Engineer: An arginine on a helix sits in the middle of this site, on a DUF3562 domain-containing protein from Intrasporangiaceae. The binder is a nanobody, and each chain is numbered sequentially.

The target: MPADPADHPRPDVDAGPEPGPVEQERQALTHVYARLAERFPSVDPTVIEAAVRLEHVHLDGPIRDYVPVLVEHAARDRIAAFASRGPEADEPV

The starting binder: QVQLQESGGGLVQAGSSLRLACAATGSVSDIARMGWYRQAPGKQRGMVAIIYTFGLTEYADSVKGRFTISRDNAKNTVYLQMNSLKPEDTATYYCHAVELVISGRRISFRSYWGQGTQVTVSS

Predicted structure:
């Protein structure tokens, strides 16, 4: 990385600590969920969450940079297939 | 298995506030959503508020702006802050949780209910 020569001043001195890699991945998945909920507005949000968590749990390799992109694509395909067939899982009350 | 325990109900006058709590124990790592439902005598049980793991919330129209659902993940506890209470809010309030069960590539949901806590709002 090029040097970070501008040690001061920063305009936002109240910025909180940066999240760690696990928290960064979790936050990125929150945006995935939001985009999928917008894409499928008539699908129960619990189904969208289930699709995201199912695809996420199966990505267990050490390279994490593409996890949110891979989860989004796979979950989108799963939700689209679910919406065209109708629900098989029990619905929440 | 998930067990739910509610607390915080009571008798209050209109315009008052109450805070309900629901503590979840057991297999709490797979809870996909928690929420509050209520049932007055002679009425069907109805949704009051839902909170999802990713922070999305939903409210019944009759409580929007007055009630707030929140979650403390460290305590596995969901709260319902009820402000500006009205006699029409009188009901038994039930905590509800939905567990997401993933087995291989199959998804299923299990539903759990608390025993209910009474909220009575007098005029």
């Amino acid at each position: 990385m090029p040097a970070d020569p501008a040690d001061h001043p920063r305009p936002d001195v109240d910025a909180g600590p940066e999240p760690g890699p696990v928290e960064q991945e979790r936050q990125a998945l929150t945006h995935v969920y939001a985009r999928l909920a917008e894409r499928f507005p008539s699908v129960d949000p619990t189904v969208i969450e289930a699709a995201v968590r199912l695809e996420h749990v199966h990505l267990d390799g050490p390279i994490r940079d593409y996890v949110p992109v891979l989860v989004e694509h796979a979950a989108r395909d799963r939700i689209a297939a679910f919406a065209s067939r109708g629900p098989e899982a029990d619905e929440p009350v | 298995q998930v067990q739910l325990q509610e607390s915080g109900g009571g008798l209050v006058q209109a315009g008052s506030s109450l805070r309900l709590a629901c503590a979840a124990t057991g297999s709490v790592s797979d809870i996909a959503r928690m929420g509050w439902y209520r049932q007055a005598p002679g009425k069907q049980r109805g949704m009051v508020a839902i909170i999802y793991t990713f922070g999305l919330t939903e409210y019944a129209d009759s409580v929007k702006g007055r009630f707030t659902i929140s979650r403390d993940n460290a305590k596995n506890t969901v709260y319902l802050q009820m402000n500006s209470l009205k006699p029409e809010d009188t009901a038994t309030y039930y905590c509800h949780a939905v567990e997401l069960v993933i087995s291989g590539r199959r998804i299923s949901f299990r539903s759990y209910w608390g025993q209910g806590t009474q909220v009575t709002v007098s005029s």

How do they meet?

Analyst: Every structure and binding verdict here is computed, not measured. That arginine, target Arg53, forms a salt bridge with binder Asp30 in CDR1. In CDR2, Phe54 rests against target Leu29, Thr30, Tyr33 and Glu49. CDR3 lays hydrophobic side chains over target Ala50 and Leu54, and its Arg105 pairs with target Glu55.

Engineer: Do Tyr52→Asn and Thr53→Ser push the binder's affinity up or down?

Analyst: Down, by prediction. In the starting CDR2, Tyr52 leans on target Pro45 and Thr53 hydrogen-bonds to target Glu49. The candidate has no reliable pose, so I can't say what replaces those contacts or which swap matters.

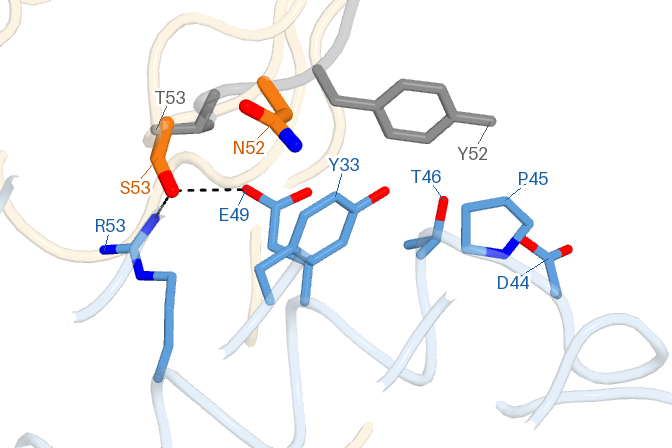
Tyr52→Asn and Thr53→Ser near target Tyr33, Pro45 and Glu49, with old side chains gray, new ones orange and target residues blue. The close-ups each come from a single predicted structure, whose polar contacts are dashed; a bond that most other predictions lack is treated as absent in the text.

Engineer: How do you rate Asp30→Gln, Leu56→Ala and Gly104→Thr?

Analyst: Harmful, the prediction says. Glutamine gives up the charge that pairs with target Arg53, and alanine shortens a CDR2 side chain touching target Tyr33 and Pro45. Gly104 in CDR3 only grazes the target. Either loss could matter, but the new placement is uncertain.

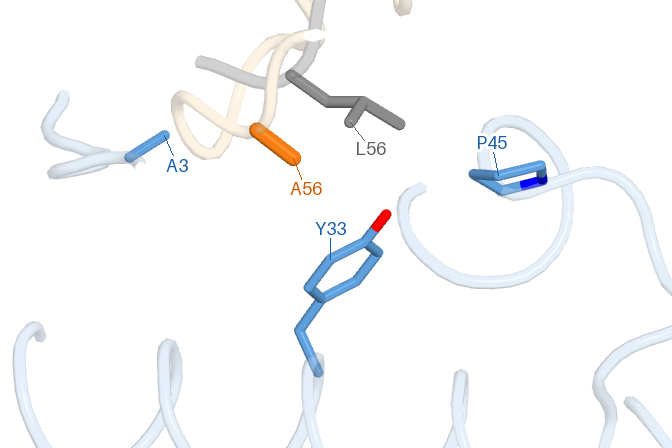
Leu56→Ala beside target Tyr33 and Pro45.

Engineer: How would Arg33→Ala, Leu56→Tyr and Gly104→Val change the interaction?

Analyst: They are predicted to weaken it. Binder Arg33 and Gly104 make only glancing contacts, while Leu56 lies against target Tyr33 and Pro45. A tyrosine ring might crowd that spot, though without a dependable pose that is a guess.

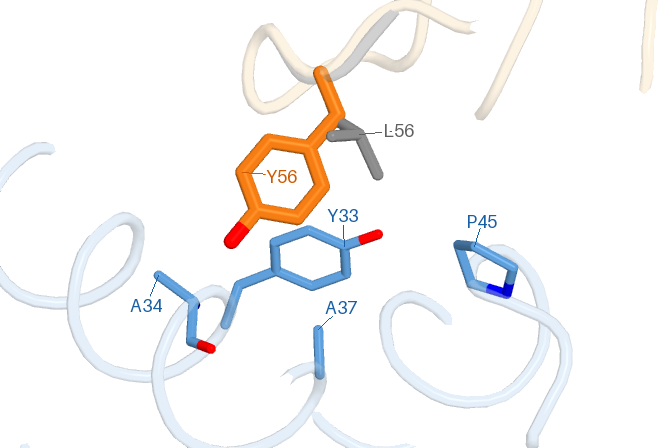
Leu56→Tyr laid onto the earlier design's pose, near target Tyr33, Ala34 and Pro45.

Engineer: Can I order Tyr52→Ser with Gly104→Ser without losing binding?

Analyst: No, predicted binding drops. Serine probably can't cover target Pro45 as the ring does, and replacing glycine may restrict the CDR3 backbone. The candidate finds no convincing position, leaving both ideas unconfirmed.

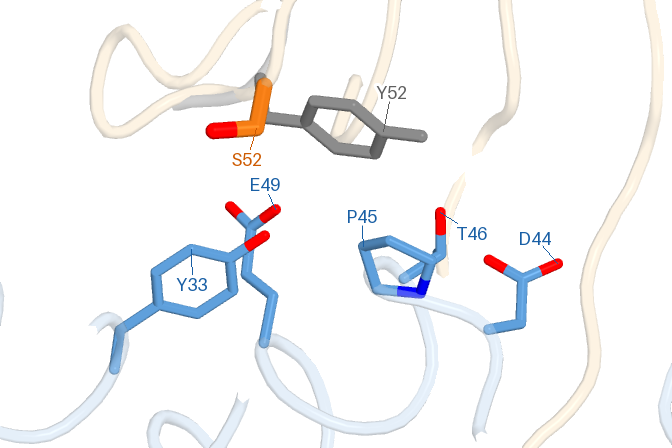
Tyr52→Ser near target Pro45, Thr46 and Glu49.

Engineer: What consequence do Tyr52→Arg and Ile102→Leu have?

Analyst: Modelled binding becomes weaker. Arginine puts a flexible, charged chain where a ring meets target Pro45, and leucine reshapes a CDR3 contact with target Arg53 and Leu54. The target has acidic residues nearby, but no trustworthy pose shows the new arginine reaching them.

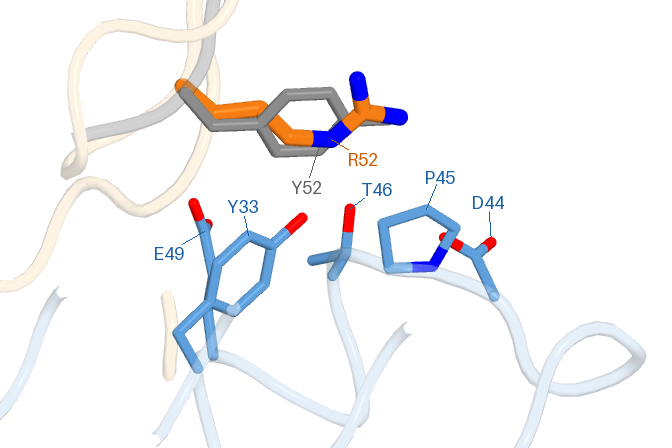
Tyr52→Arg near target Asp44, Pro45 and Glu49.

Engineer: Which way do Ile107→Val and Phe109→Met move affinity?

Analyst: Up, as computed, making this the current lead. Both CDR3 positions keep part of their footing: Val107 holds target Ala50 but leaves Leu54, and Met109 holds target Thr46 but leaves Ala50. Elsewhere, binder Ile31 gains a backbone hydrogen bond to target Arg53. Slimmer hydrophobic side chains may let the loops settle better.

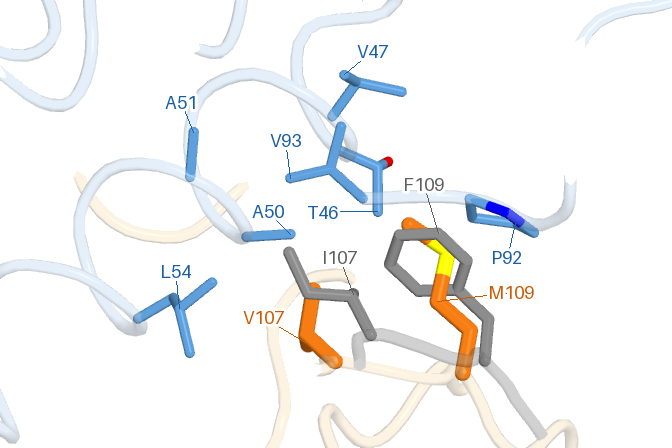
Phe109→Met and Ile107→Val by target Thr46, Ala50 and Leu54.

Engineer: Rate Thr53→Ser with Arg110→Val on that lead.

Analyst: Beneficial in the prediction, so both carry forward. Serine keeps the hydrogen bond to target Glu49 without threonine's methyl group, and binder Phe54 regains contact with that glutamate, although the Ile31 bond goes. Binder position 110 has no lasting target contact before or after, so contacts can't explain any part it plays.

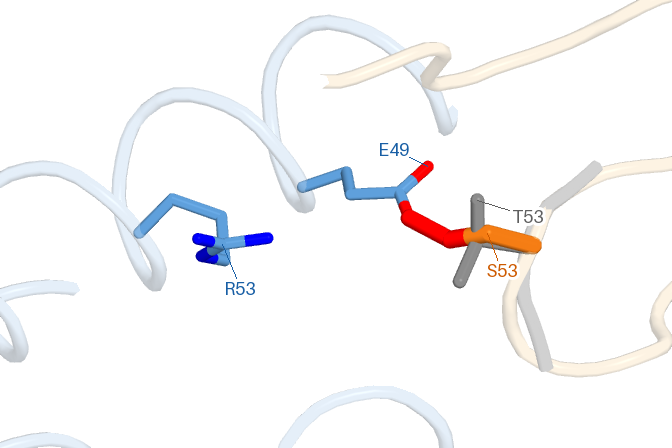
Thr53→Ser beside target Glu49 and Arg53.

Engineer: What would Ala32→Val, Phe54→Leu and Arg106→Glu do to the interaction?

Analyst: They are expected to weaken it. Val32 adds contact with target Arg53, but Leu54 in the binder touches target Tyr33 and Ala34, where phenylalanine spans Tyr33, Pro45 and Glu49. Glu106 loses the arginine's faint contacts, and binder Val107 leaves target Ala50. The missing ring is one plausible cause.

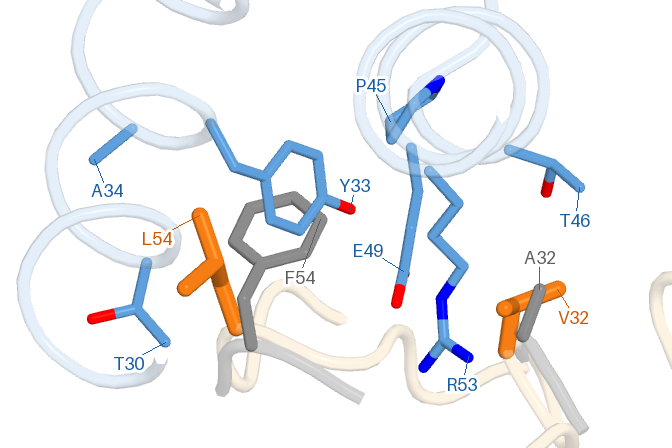
Phe54→Leu and Ala32→Val among target Tyr33, Ala34, Glu49 and Arg53.

Engineer: Is it safe to order Phe54→Asn, Leu100→Ser and Arg106→Leu?

Analyst: No, predicted binding falls sharply, with no credible pose. Small polar groups replace both the CDR2 ring and a CDR3 leucine that covers target Glu49, Ala50 and Arg53. Even charged residues offer carbon stems to pack against, and I suspect that packing is lost.

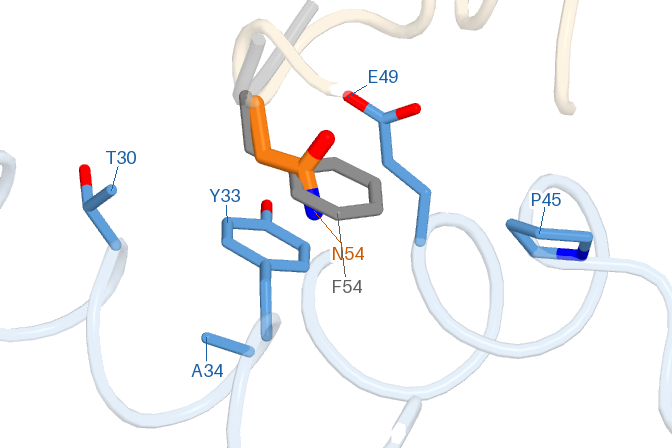
Phe54→Asn laid onto the earlier design's pose, near target Tyr33, Pro45 and Glu49.

Engineer: What follows from Gly104→Thr and Met109→Thr?

Analyst: Much weaker computed binding. In the current lead, the Gly104 backbone hydrogen-bonds to target His58, and Met109 lies across target Thr46 and Val47. Short, branched threonine could strain the first position and underfill the second, but the candidate can't be placed with confidence.

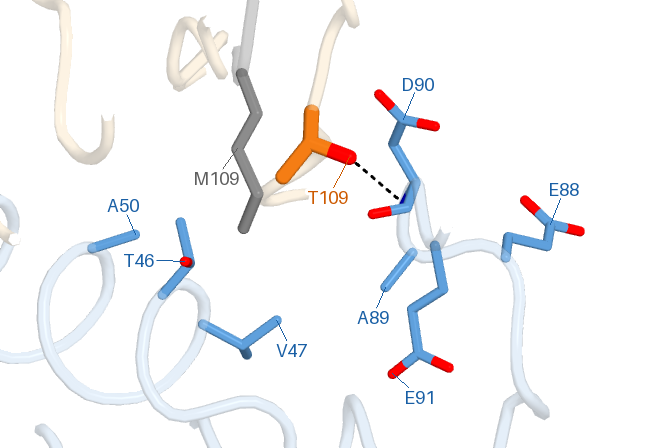
Met109→Thr near target Thr46, Val47 and Ala50.

Engineer: Does affinity rise or fall with Phe54→Tyr, Ile102→Phe and Arg106→Lys?

Analyst: It falls, in the model. Tyr54 keeps target Tyr33 and Glu49 but loses Pro45, while Phe102 keeps target Arg53 and Leu54 but loses Val57. Lys106 stays marginal. Both enlarged side chains shed a partner, which suggests that shape matters more than bulk.

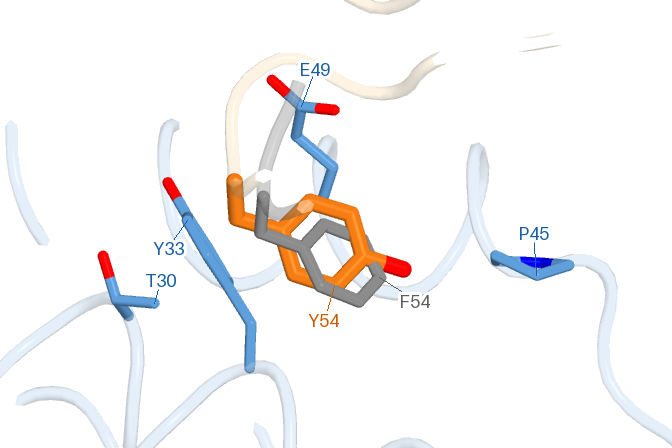
Phe54→Tyr by target Tyr33, Pro45 and Glu49.

Engineer: What's your rating of Asp30→Asn, Tyr52→Asn and Leu56→Ala?

Analyst: Strongly beneficial by prediction, and this becomes the current lead. Asn30 gives up the salt bridge to target Arg53, but CDR2 engages differently. Where Tyr52 rests on target Pro45 and Thr46, Asn52 hydrogen-bonds to target Tyr33 and touches Glu49. Ala56 meets that tyrosine too, binder Ile31 and Ser53 bond to target Arg53, and Phe54 reaches target Leu29.

Asn52 and Ala56 each appear in an earlier losing candidate, so context seems to matter. Perhaps both positions must shrink together.

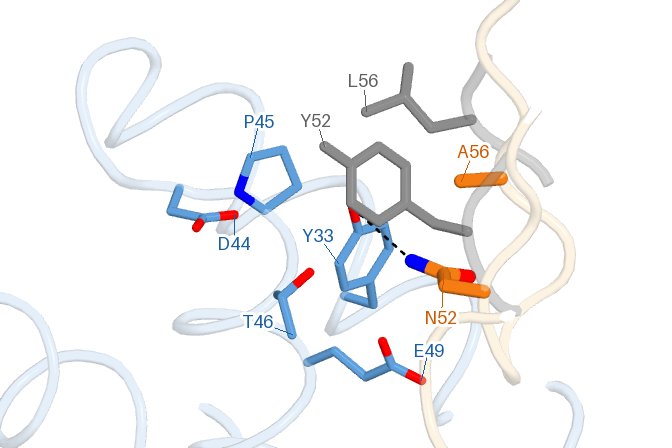
Tyr52→Asn and Leu56→Ala near target Tyr33, Pro45 and Glu49.

Engineer: How would Asn52→Tyr with Glu99→Gln alter the interaction?

Analyst: It would be far weaker, as modelled. Tyrosine returns to target Pro45, and the hydrogen bond to target Tyr33 disappears, along with backbone bonds from binder Ile31 and Ser53. Binder position 99 has no stable target contact either way, so position 52 is the likelier cause.

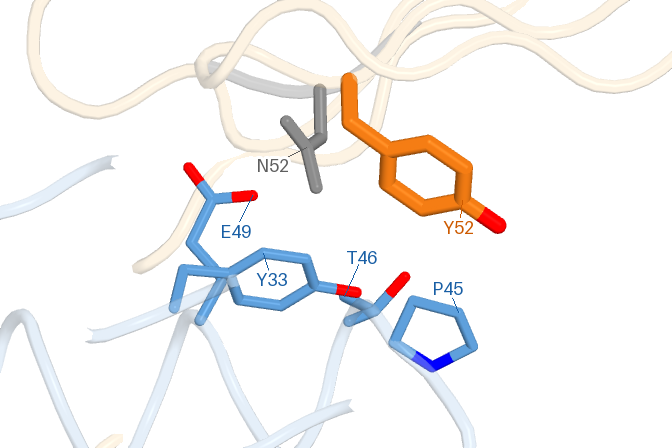
Asn52→Tyr beside target Tyr33, Pro45 and Glu49.

Engineer: Can I order Glu58→Lys, Glu99→Gln and Val101→Ile without worry?

Analyst: Yes, binding is predicted to hold steady, though the swaps aren't carried forward. None of these binder positions consistently touches the target before or after. Gln99 being tolerated here also points to Tyr52 as the previous candidate's problem.

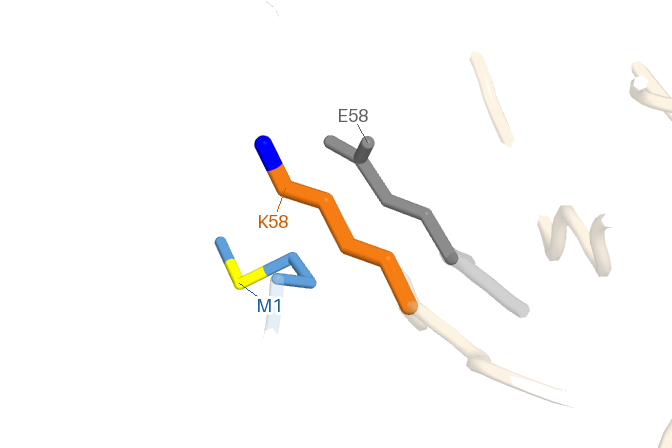
Glu58→Lys with target Met1.

Engineer: What do Ser29→Ala and Asn52→Tyr mean for binding?

Analyst: A large predicted loss. Ala29 turns a faint contact with target Arg53 into a backbone hydrogen bond, and binder Arg33 gains a salt bridge to target Asp44. Yet Tyr52 again trades target Tyr33 for Pro45, and binder Ile31 and Ser53 lose their bonds to target Arg53. The network accompanying Asn52 appears to outweigh those gains.

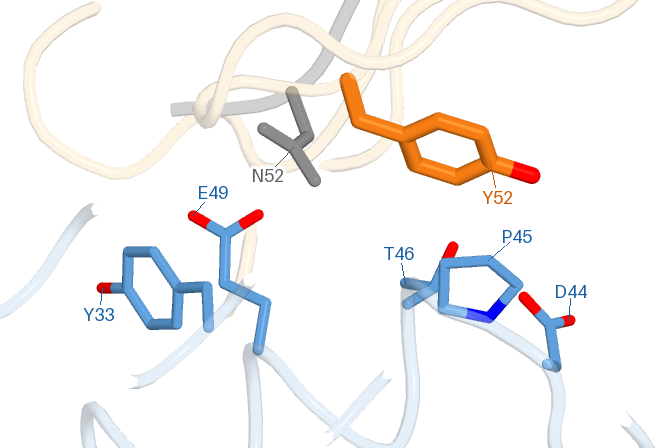
Asn52→Tyr among target Tyr33, Asp44, Pro45 and Glu49.

Engineer: Is affinity up or down with Phe54→Trp, Gly104→Leu and Met109→Ile?

Analyst: Far down, by computation. In the current lead, Phe54 nestles among target Leu29, Thr30, Tyr33, Glu49, Val52 and Arg53, where tryptophan may not fit. The other swaps could disturb contacts with target His58, Thr46 and Val47. No reliable pose emerges to separate these explanations.

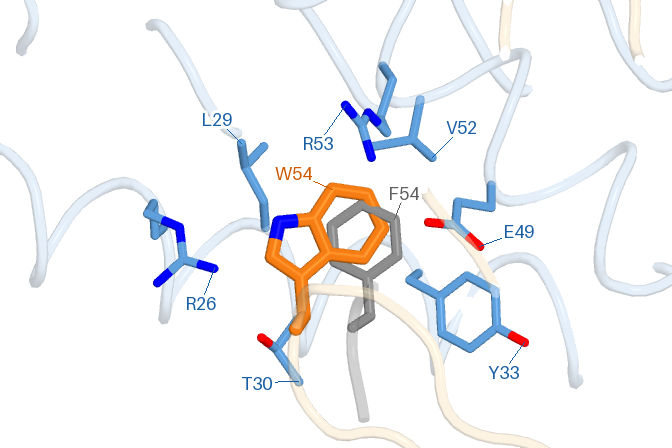
Phe54→Trp among target Leu29, Tyr33, Val52 and Arg53.

Engineer: How do Glu58→Lys and Val98→Ile rate?

Analyst: Neutral in the prediction, so the current lead stays. Binder Lys58, like the glutamate, makes no lasting contact. In CDR3, Ile98 rests against target Thr46, which valine only brushes, but the added contact brings no clear benefit.

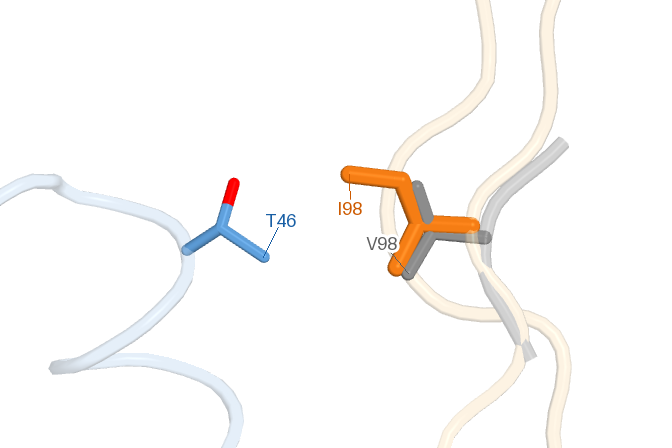
Val98→Ile beside target Thr46.

Engineer: How would Asn30→Gln and Arg33→Asn affect the interaction?

Analyst: They are predicted to weaken it greatly. In CDR1, Gln30 loses a light touch on target Arg53. Asn33 exchanges arginine's hydrogen bond to target Thr46 for bonds to the backbone of target Ser42 and Asp44. The pose shifts and binder Ala32 leaves target Glu49, so the new bonds may come at the cost of a poorer overall fit.

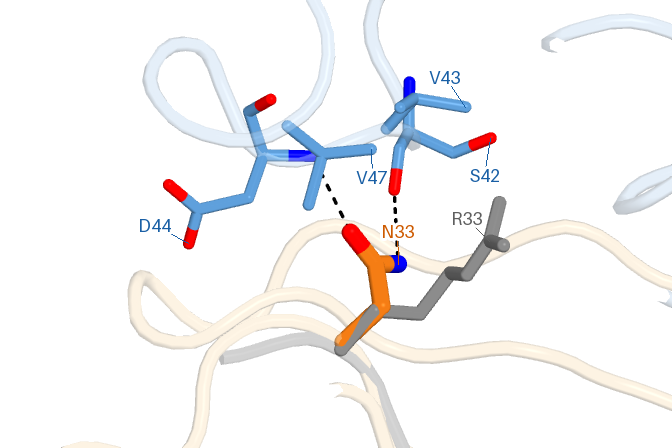
Arg33→Asn near target Ser42, Val43 and Asp44, with the old binder laid onto the new pose.

Engineer: Which design comes out best overall?

Analyst: The one carrying Asp30→Asn, Tyr52→Asn, Thr53→Ser, Leu56→Ala, Ile107→Val, Phe109→Met and Arg110→Val. Its predicted binding is far better than the start's, and its interface is modelled with confidence.

Its sequence: QVQLQESGGGLVQAGSSLRLACAATGSVSNIARMGWYRQAPGKQRGMVAIINSFGATEYADSVKGRFTISRDNAKNTVYLQMNSLKPEDTATYYCHAVELVISGRRVSMVSYWGQGTQVTVSS

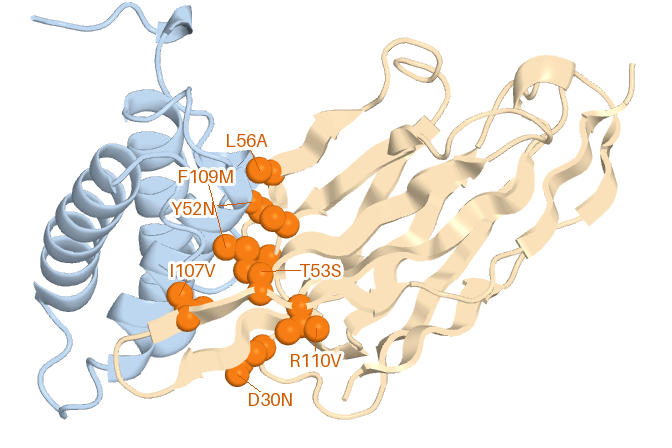
The whole final complex, with the target pale blue, the binder pale orange and side chains that differ from the start as orange spheres.

Engineer: So what does this target want from a binder?

Analyst: The predictions favor a compact CDR2 around one aromatic anchor. Phe54 fills the space between target Leu29, Tyr33 and Val52, with small neighbours: Asn52 bonding to target Tyr33, Ser53 bonding to target Glu49 and Arg53, and Ala56 alongside. In CDR1, the Ile31 backbone holds target Arg53 and Arg33 bonds to target Thr46. A salt bridge to the central arginine appears dispensable.

In CDR3, they favor moderate hydrophobic side chains, with Leu100, Ile102, Val107 and Met109 along the target helix from Thr46 to Leu54. Gly104 offers its backbone to target His58, and Arg105 pairs with target Glu55.

They disfavor restoring Tyr52 to the compact loop, replacing binder Phe54, Gly104 or Arg33, and making the hydrophobic contacts polar. Because every candidate combines swaps, these preferences are inferences, best supported for the combination as a whole.